Substitutions in a nanobody against an FkbM methyltransferase domain protein

The target is a methyltransferase FkbM domain-containing protein from Pseudomonadota.

Target sequence: MSIFTKTKQRFRRKRLFDLGIIPKEIDTAKLYGGDHGWVVDYSKLNSNSVVYSVGVGSNIDFDLALIQELKLKVYAFDPTPRSIEWIEKQSLSKSFKFIPVGLGSNDGEMEFFPPRKESSSHFSPIDRYNNLEVETIKAPVKTLKSIAQEFGHQTIDLLKMDIEGAEYEVIDNLEEQEVEINQILIEFHHMYKGISLDETKNAIDKLRKLGFELFHISQRTYEFSFRKT

Starting nanobody sequence: DVQLVESGGGLVQAGGSLRLSCAASGFNSEYYDMYWGRQAPGKGREWVSGIIISDGSTYYASSVKGRFTISRDNAKNTLYLQMNNLKPEDTALYYCATDRYDGDYDDDDDVYWGQGTQVTVSS

Structure prediction before any mutation:
Amino acid sequence: MSIFTKTKQRFRRKRLFDLGIIPKEIDTAKLYGGDHGWVVDYSKLNSNSVVYSVGVGSNIDFDLALIQELKLKVYAFDPTPRSIEWIEKQSLSKSFKFIPVGLGSNDGEMEFFPPRKESSSHFSPIDRYNNLEVETIKAPVKTLKSIAQEFGHQTIDLLKMDIEGAEYEVIDNLEEQEVEINQILIEFHHMYKGISLDETKNAIDKLRKLGFELFHISQRTYEFSFRKT
Amino acid sequence: DVQLVESGGGLVQAGGSLRLSCAASGFNSEYYDMYWGRQAPGKGREWVSGIIISDGSTYYASSVKGRFTISRDNAKNTLYLQMNNLKPEDTALYYCATDRYDGDYDDDDDVYWGQGTQVTVSS
């Protein structure tokens, strides 16, 4: 990692600190999935834990690490064509269940904008690039309540959200979903035009009011780990 | 497809001023964080200044703060660096850069650099 990138990360972390966004570090935190991984409080997870991984893209290293190390099942969600096609080419564990549905604040369809790189599967409901002649897609989304009811889950022990700007509305509706959530991993997208750092601050404050404690912020400063206390 | 072309460099005496321009093409620069970097002879490339898309904030290396001003003109798809009170230690090849985020990690290979424009400050 270059000094240029380290300097950018330092400035971004200072912005968070100046807003009072500071993790309360814990002894039971561990990185799963290597370079594309997430930091998890493993102390509340076991082989019976319910894990939702939303926003697969073209990388499941985190999901596979949880399956292998904690001997649990992962329900993974991504409605986008490139992710679905990518998943179909993988040799998947029986403990990995893929559902071609996105997470949203309402059941229905959502319009997604394609990624700039053709090799990327990171579709977003946000027009990140203002590309002329961009062909969008419509894809199915469901609320967390609808998903949990479909699988008979009343508690989600771990929810990972990397949903390219849709996370703010999902957090707004989280209390209304009537689903107990014990740990949340979120990639926020305040680097996108139209999503401010203040919106991320407000989302974190909403999670704090729901009893979640921030315990980790990634080196990139966009991946956040929360646990219910 | 993405190109960044710097201009406005030259030879200037200490205490003088220059304005660098960076013309962007192949993308709308108002949707991306934009930066200036520089490389002095025999040294690594260093960060000089940046402008952040989310809130328009500007940031400067301590060595240039108060003397350099970064700005952008979105209608012209152009980034600027106004350099005042130039010193011999400001002598370097100056690059503009864009930091693109598309859901991938903070990857140095996704930083696009221009060819650079030479600034030489004589004492």
């Amino acid at each position: 990692m270059s000094i240029f990138t380290k300097t950018k990360q330092r400035f971004r972390r200072k912005r968070l600190f100046d807003l009072g966004i500071i993790p309360k570090e814990i002894d039971t935190a561990k990185l799963y999935g290597g370079d594309h991984g997430w930091v998890v409080d493993y102390s509340k997870l076991n082989s019976n834990s319910v894990v939702y991984s939303v926003g697969v893209g073209s990388n499941i290293d985190f999901d596979l690490a949880l399956i292998q190390e904690l001997k649990l099942k992962v329900y993974a969600f991504d409605p986008t064509p490139r992710s679905i096609e990518w998943i179909e080419k993988q040799s998947l564990s029986k403990s990995f269940k893929f559902i071609p549905v996105g997470l949203g604040s309402n059941d229905g369809e959502m319009e997604f904008f394609p990624p700039r790189k053709e090799s990327s599967s990171h579709f977003s409901p946000i027009d990140r690039y203002n590309n002329l002649e961009v062909e969008t897609i419509k894809a199915p989304v469901k609320t967390l309540k609808s998903i949990a009811q479909e699988f008979g889950h009343q508690t989600i022990d771990l929810l990972k959200m990397d949903i390219e700007g849709a996370e703010y509305e999902v957090i707004d509706n989280l209390e209304e979903q009537e689903v107990e959530i014990n740990q949340i991993l979120i990639e926020f997208h305040h680097m996108y035009k139209g999503i401010s750092l203040d919106e991320t601050k407000n989302a974190i404050d909403k999670l704090r009011k729901l009893g979640f404690e921030l315990f980790h912020i990634s080196q990139r400063t966009y991946e956040f780990s929360f646990r219910k206390t | 497809d993405v190109q960044l072309v710097e201009s406005g460099g030259g030879l200037v005496q200490a205490g003088g001023s220059l304005r660098l321009s960076c013309a962007a093409s192949g993308f709308n620069s108002e949707y991306y964080d934009m930066y200036w970097g520089r490389q002095a002879p025999g040294k690594g490339r260093e960060w000089v200044s940046g402008i952040i898309i989310s809130d328009g904030s500007t940031y400067y290396a301590s060595s240039v703060k108060g003397r350099f001003t970064i700005s952008r003109d979105n209608a012209k798809n152009t980034l600027y660096l106004q350099m005042n009170n130039l010193k011999p230690e400001d002598t370097a090849l100056y690059y503009c850069a864009t930091d693109r985020y598309d859901g991938d990690y903070d990857d140095d290979d996704d930083v696009y650099w221009g060819q650079g424009t030479q600034v030489t400050v004589s004492s």

All structures here, and all judgments of whether a change strengthens, weakens or preserves binding, are computed rather than measured.

The first mutant has arginine in place of Gly103 in the binder's CDR3 (numbering is sequential along each chain). The glycine only grazes target His122. The substitution is computed to be unfavorable. Arg103 lies against target His122, forms salt bridges with Asp162 and Glu187, and makes a backbone hydrogen bond to Arg220. These contacts do not explain the loss. The starting design remains the parent sequence, which is replaced only when a mutant beats it.

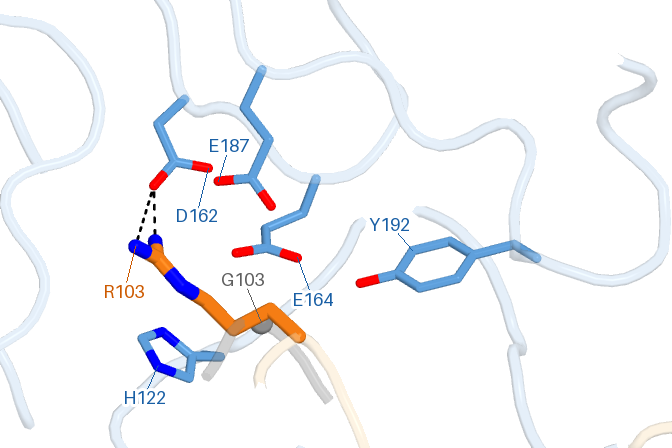
Arginine in place of Gly103 near target His122, Asp162 and Glu187, with the old side chain gray, the new orange and target residues blue. Throughout, dashed lines are the polar contacts of just the one model drawn; the discussion ignores those that don't recur across predictions.

Next, threonine stands in place of both Asn28 in CDR1 and Asp102 in CDR3. Asn28 brushes target Asn130, and Asp102 lightly contacts target Lys117, Ser120, His122 and Tyr129. This mutant underperforms in silico. Thr28 has no lasting partner, while Thr102 rests on target Lys117. Neither substitution can be blamed individually.

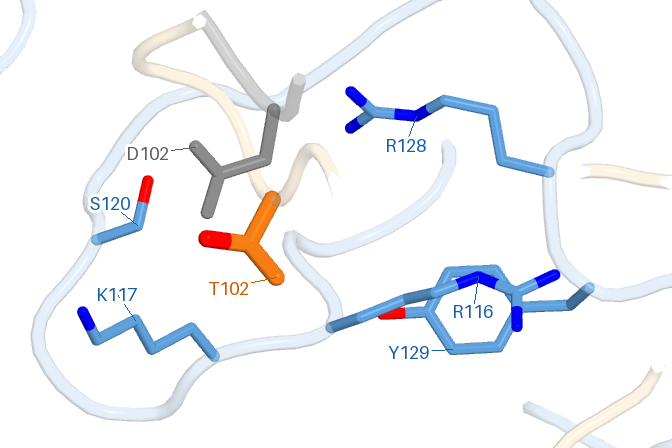
Threonine in place of Asp102, with target Lys117, Ser120 and Tyr129.

Proline in place of Asp102 changes the same loosely engaged residue alone. The mutant is expected to be a stronger binder and becomes the parent sequence. The pose shifts, and Pro102 settles against target Tyr129. Binder Tyr31 gains a hydrogen bond to target Asn130, binder Ile52 meets target Arg15, and the binder's Gly103 backbone bonds to target Arg220. Proline restricts the backbone and may hold CDR3 in a suitable shape.

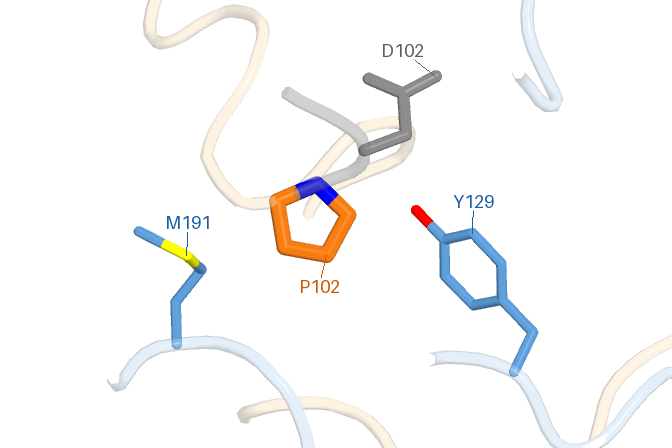
Proline in place of Asp102 near target Tyr129 and Met191, with the old binder laid onto the new pose.

Another CDR3 mutant has aspartate in place of Tyr101 and proline in place of Asp104. Tyr101 leans on target Lys117. Asp104 touches target His122, pairs with Arg128, sits near the like charge of Glu164 and makes a backbone hydrogen bond to Arg220. The combination is computed to be strongly unfavorable. Asp101 forms a salt bridge with target Lys117, and Pro104 contacts target Glu187, Met191 and Tyr222. Binder Gly103 and Asp106 lose contacts with target Arg220, suggesting a disturbed loop.

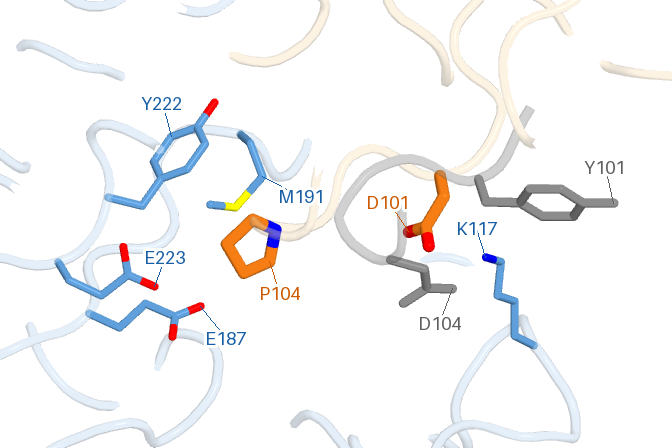
Aspartate in place of Tyr101 and proline in place of Asp104 near target Lys117, Glu187 and Tyr222, with the old binder laid onto the new pose.

Now consider aspartate in place of Ser57 in CDR2, with serine in place of Tyr105 in CDR3. Ser57 has no consistent target contact, and Tyr105 lies against target Lys117. This mutant outperforms the parent sequence in silico, so both substitutions are carried forward. Asp57 stays unengaged, and Ser105 just reaches target Arg220. Binder Ser54 gains a backbone-to-backbone hydrogen bond with target Leu197, which may help, although binder Asp104 approaches the negative charge of target Glu187. Credit cannot be divided between the substitutions.

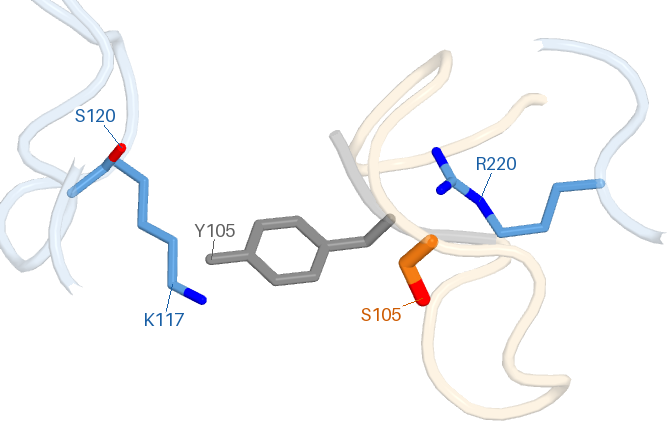
Serine in place of Tyr105, with target Lys117, Ser120 and Arg220.

Leucine in place of Tyr31 alters a CDR1 residue that hydrogen bonds to target Asn130 and packs against both it and Lys193. The mutant is expected to be a far weaker binder, and it cannot be placed reliably on the target. Leucine lacks the aromatic ring and the hydroxyl, either of which may matter here.

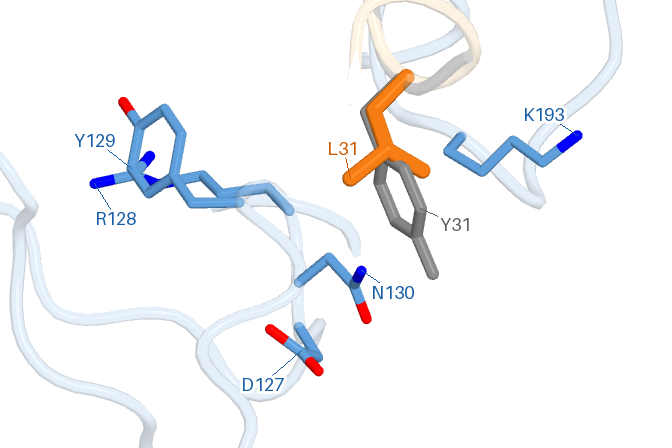
Leucine in place of Tyr31, laid onto the earlier pose near target Tyr129, Asn130 and Lys193.

Proline in place of Asp104 now appears alone. In the current parent sequence, this aspartate sits near the similarly charged target Glu187. In silico, the mutant underperforms by a wide margin. Pro104 meets target Tyr222 and the pose shifts, costing binder Ser54 its contacts with target Arg15 and His190. Any relief of repulsion is probably outweighed by proline's constraint on the backbone.

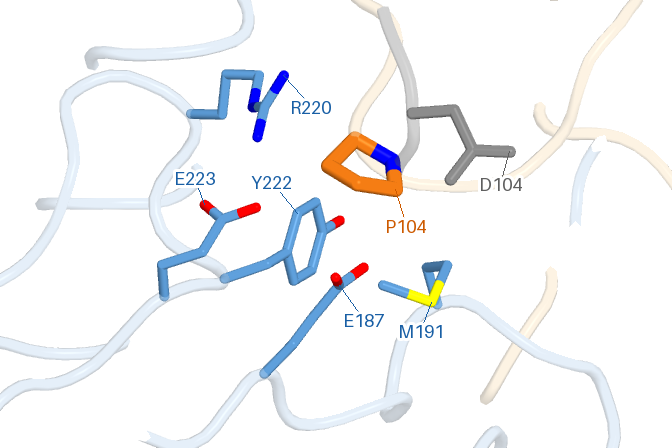
Proline in place of Asp104, with target Glu187, Met191 and Tyr222.

The next mutant combines proline in place of Asp104 with serine in place of Gly103. The aspartate neighbors target Glu187, and the glycine skims target Glu187, Met191, Arg220 and Tyr222. The pair is computed to be highly unfavorable. No trustworthy pose emerges, and serine evidently does not rescue the proline.

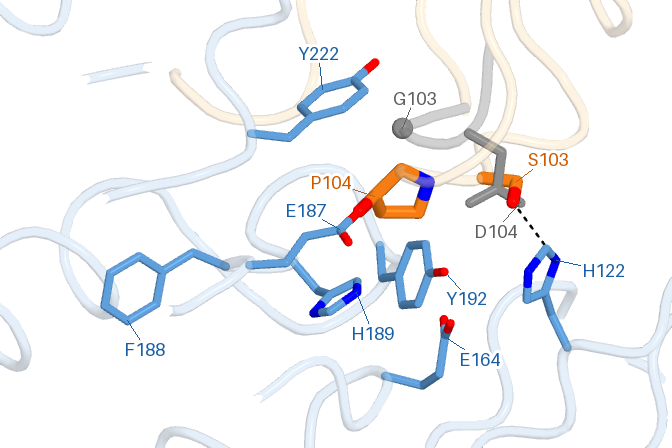
Serine in place of Gly103 and proline in place of Asp104, with target His122, Glu187 and Tyr222.

Aspartate then stands in place of both Asn28, which grazes target Asn130, and Tyr101, which rests on target Lys117. A weaker binder is expected. Asp28 only brushes target Tyr129, and Asp101 makes faint contact with target Lys117 and Phe123. Reduced packing may contribute, but this mutant does not separate the two substitutions.

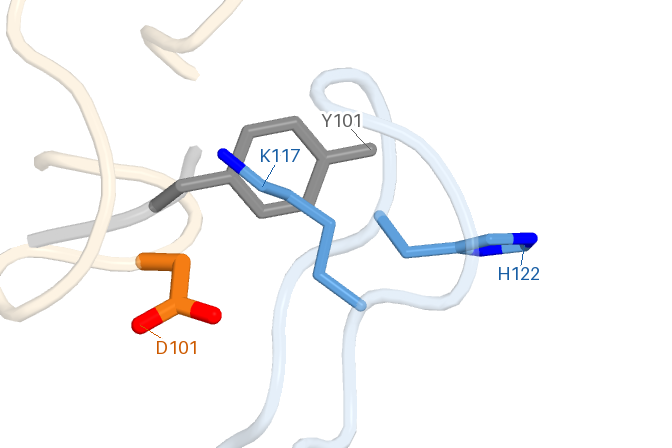
Aspartate in place of Tyr101, with target Lys117 and His122.

Aspartate in place of Tyr101 alone isolates the residue lying on target Lys117. It is computed to be unfavorable. Asp101 scarcely reaches target Lys117 and Ser120, and binder Glu30 loses its salt bridge with target Lys193. A broad ring against the lysine's hydrocarbon chain seems to serve better than a short, oppositely charged side chain.

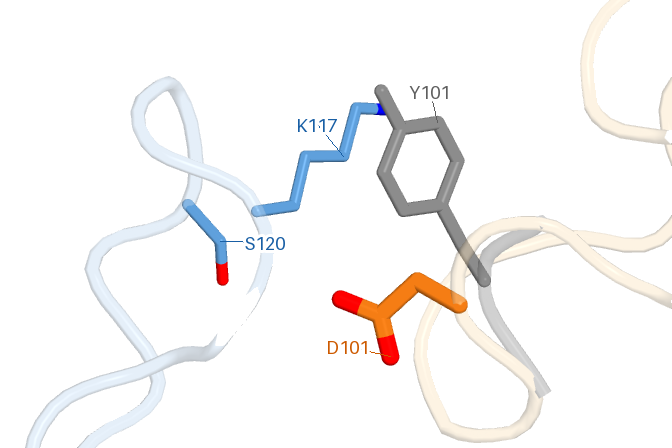
Aspartate in place of Tyr101, with target Lys117 and Ser120.

In CDR1, aspartate in place of Glu30 shortens a side chain that packs against target Lys193 and forms a salt bridge with it. Predicted binding is about unchanged, and the parent sequence is kept. Asp30 retains the salt bridge without the packing, so charge may matter more than length.

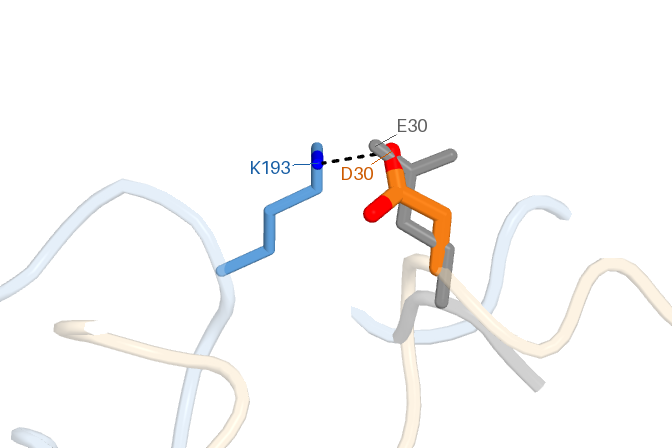
Aspartate in place of Glu30, with target Lys193.

Alanine in place of Ile53 in CDR2 comes together with aspartate in place of Tyr101. The original residues lean on target Lys193 and Lys117, respectively. The mutant underperforms in silico. Ala53 only skims target Met191 and Lys193, while Asp101 contacts target Lys117 and hydrogen bonds to Ser120. Because Asp101 is unfavorable by itself, the alanine's effect is uncertain.

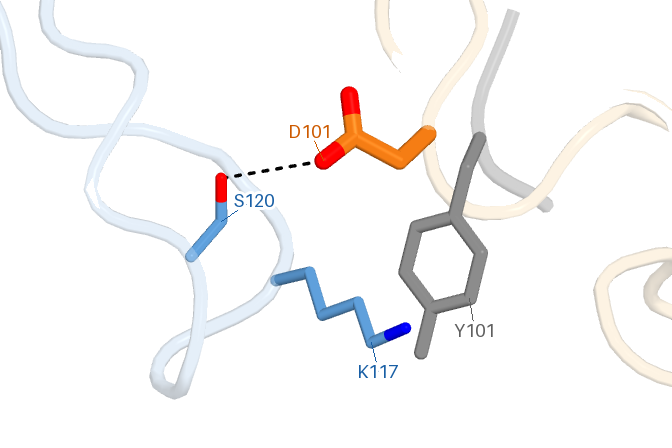
Aspartate in place of Tyr101, beside target Lys117 and Ser120.

Another mutant has leucine in place of Ile52 in CDR2 and serine in place of Gly103. Ile52 lies against target Arg15, and Gly103 lightly touches the target patch around Glu187. It is expected to be a weaker binder. Leu52 keeps the Arg15 contact, Ser103 has no lasting partner, and binder Asp106 stops packing against target Gln9. CDR3 may need glycine's flexibility, though the leucine could also contribute.

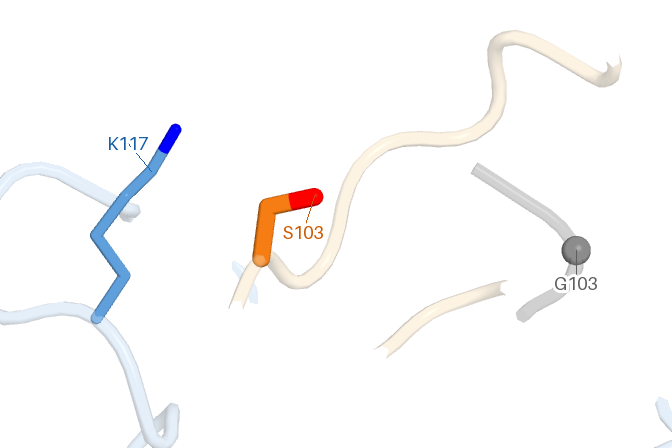
Serine in place of Gly103 with target Lys117, the old binder laid onto the new pose.

Proline in place of Asp55 in CDR2 is paired with tyrosine in place of Gly103. Asp55 forms a salt bridge with target Arg15, while Gly103 grazes the same Glu187 patch. The computed effect is severely unfavorable, and the pose is too uncertain to read contacts from. Lost charge pairing, a stiffened CDR2 or bulk in CDR3 could each be responsible.

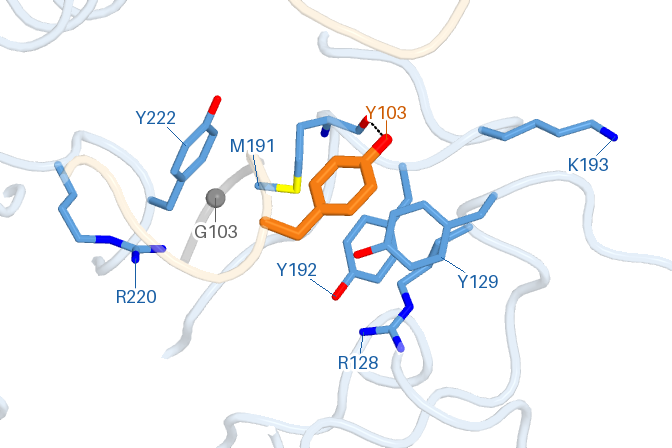
Tyrosine in place of Gly103, with target Met191, Arg220 and Tyr222.

Lysine in place of Arg100 changes a CDR3 residue with no persistent target contact. The mutant performs about as well as the parent sequence in silico and is not carried forward. Lys100 is equally unengaged, which probably explains why this charge-preserving exchange is tolerated.

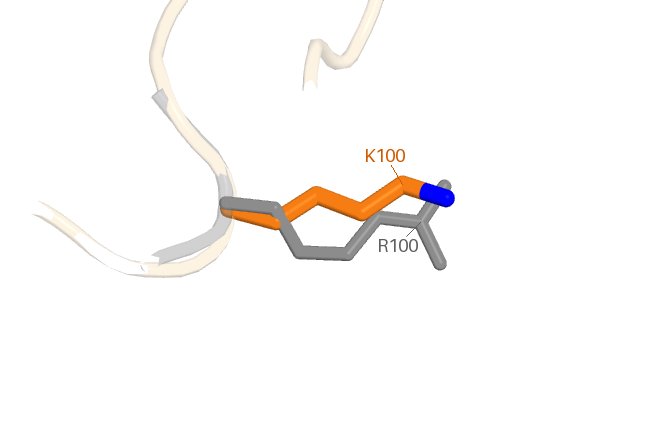
Lysine in place of Arg100, with no target residue close enough to be drawn.

The best design overall has aspartate in place of Ser57, proline in place of Asp102 and serine in place of Tyr105. It is expected to be a far stronger binder than the starting nanobody, and its interface is predicted with moderate confidence.

Final sequence: DVQLVESGGGLVQAGGSLRLSCAASGFNSEYYDMYWGRQAPGKGREWVSGIIISDGDTYYASSVKGRFTISRDNAKNTLYLQMNNLKPEDTALYYCATDRYPGDSDDDDDVYWGQGTQVTVSS

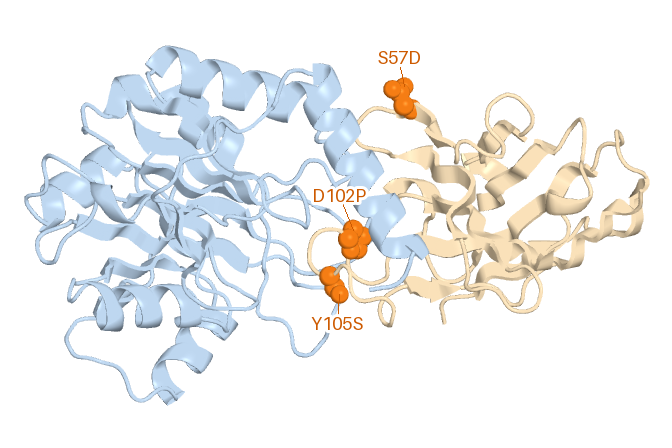
The final complex, with the target pale blue, the binder pale orange and the side chains that differ from the start as orange spheres.

The predictions favor a binder that covers the target's N-terminal helix and reaches its nearby loops. Aromatic binder residues Tyr35, Trp47 and Trp113 gather on target Phe4. Binder Asp99, Asp106 and Asp55 pair with target Lys8, Arg12 and Arg15, respectively, and binder Asp108 hydrogen bonds to target Ser2 and Thr5. None of these positions was changed alone, so their roles rest on the modelled structure.

Along the target's loops, the predictions favor tyrosine at binder position 31 against Asn130 and Lys193, and tyrosine at 101 against Lys117. Either acid at 30 can pair with target Lys193, while binder Ser54 supplies a backbone bond to target Leu197. In CDR3 they favor proline at 102, glycine at 103 and, together with aspartate at 57, serine at 105. They argue against leucine at 31, aspartate at 101, arginine at 103 and proline at 104, and against assuming that an added salt bridge makes a better design.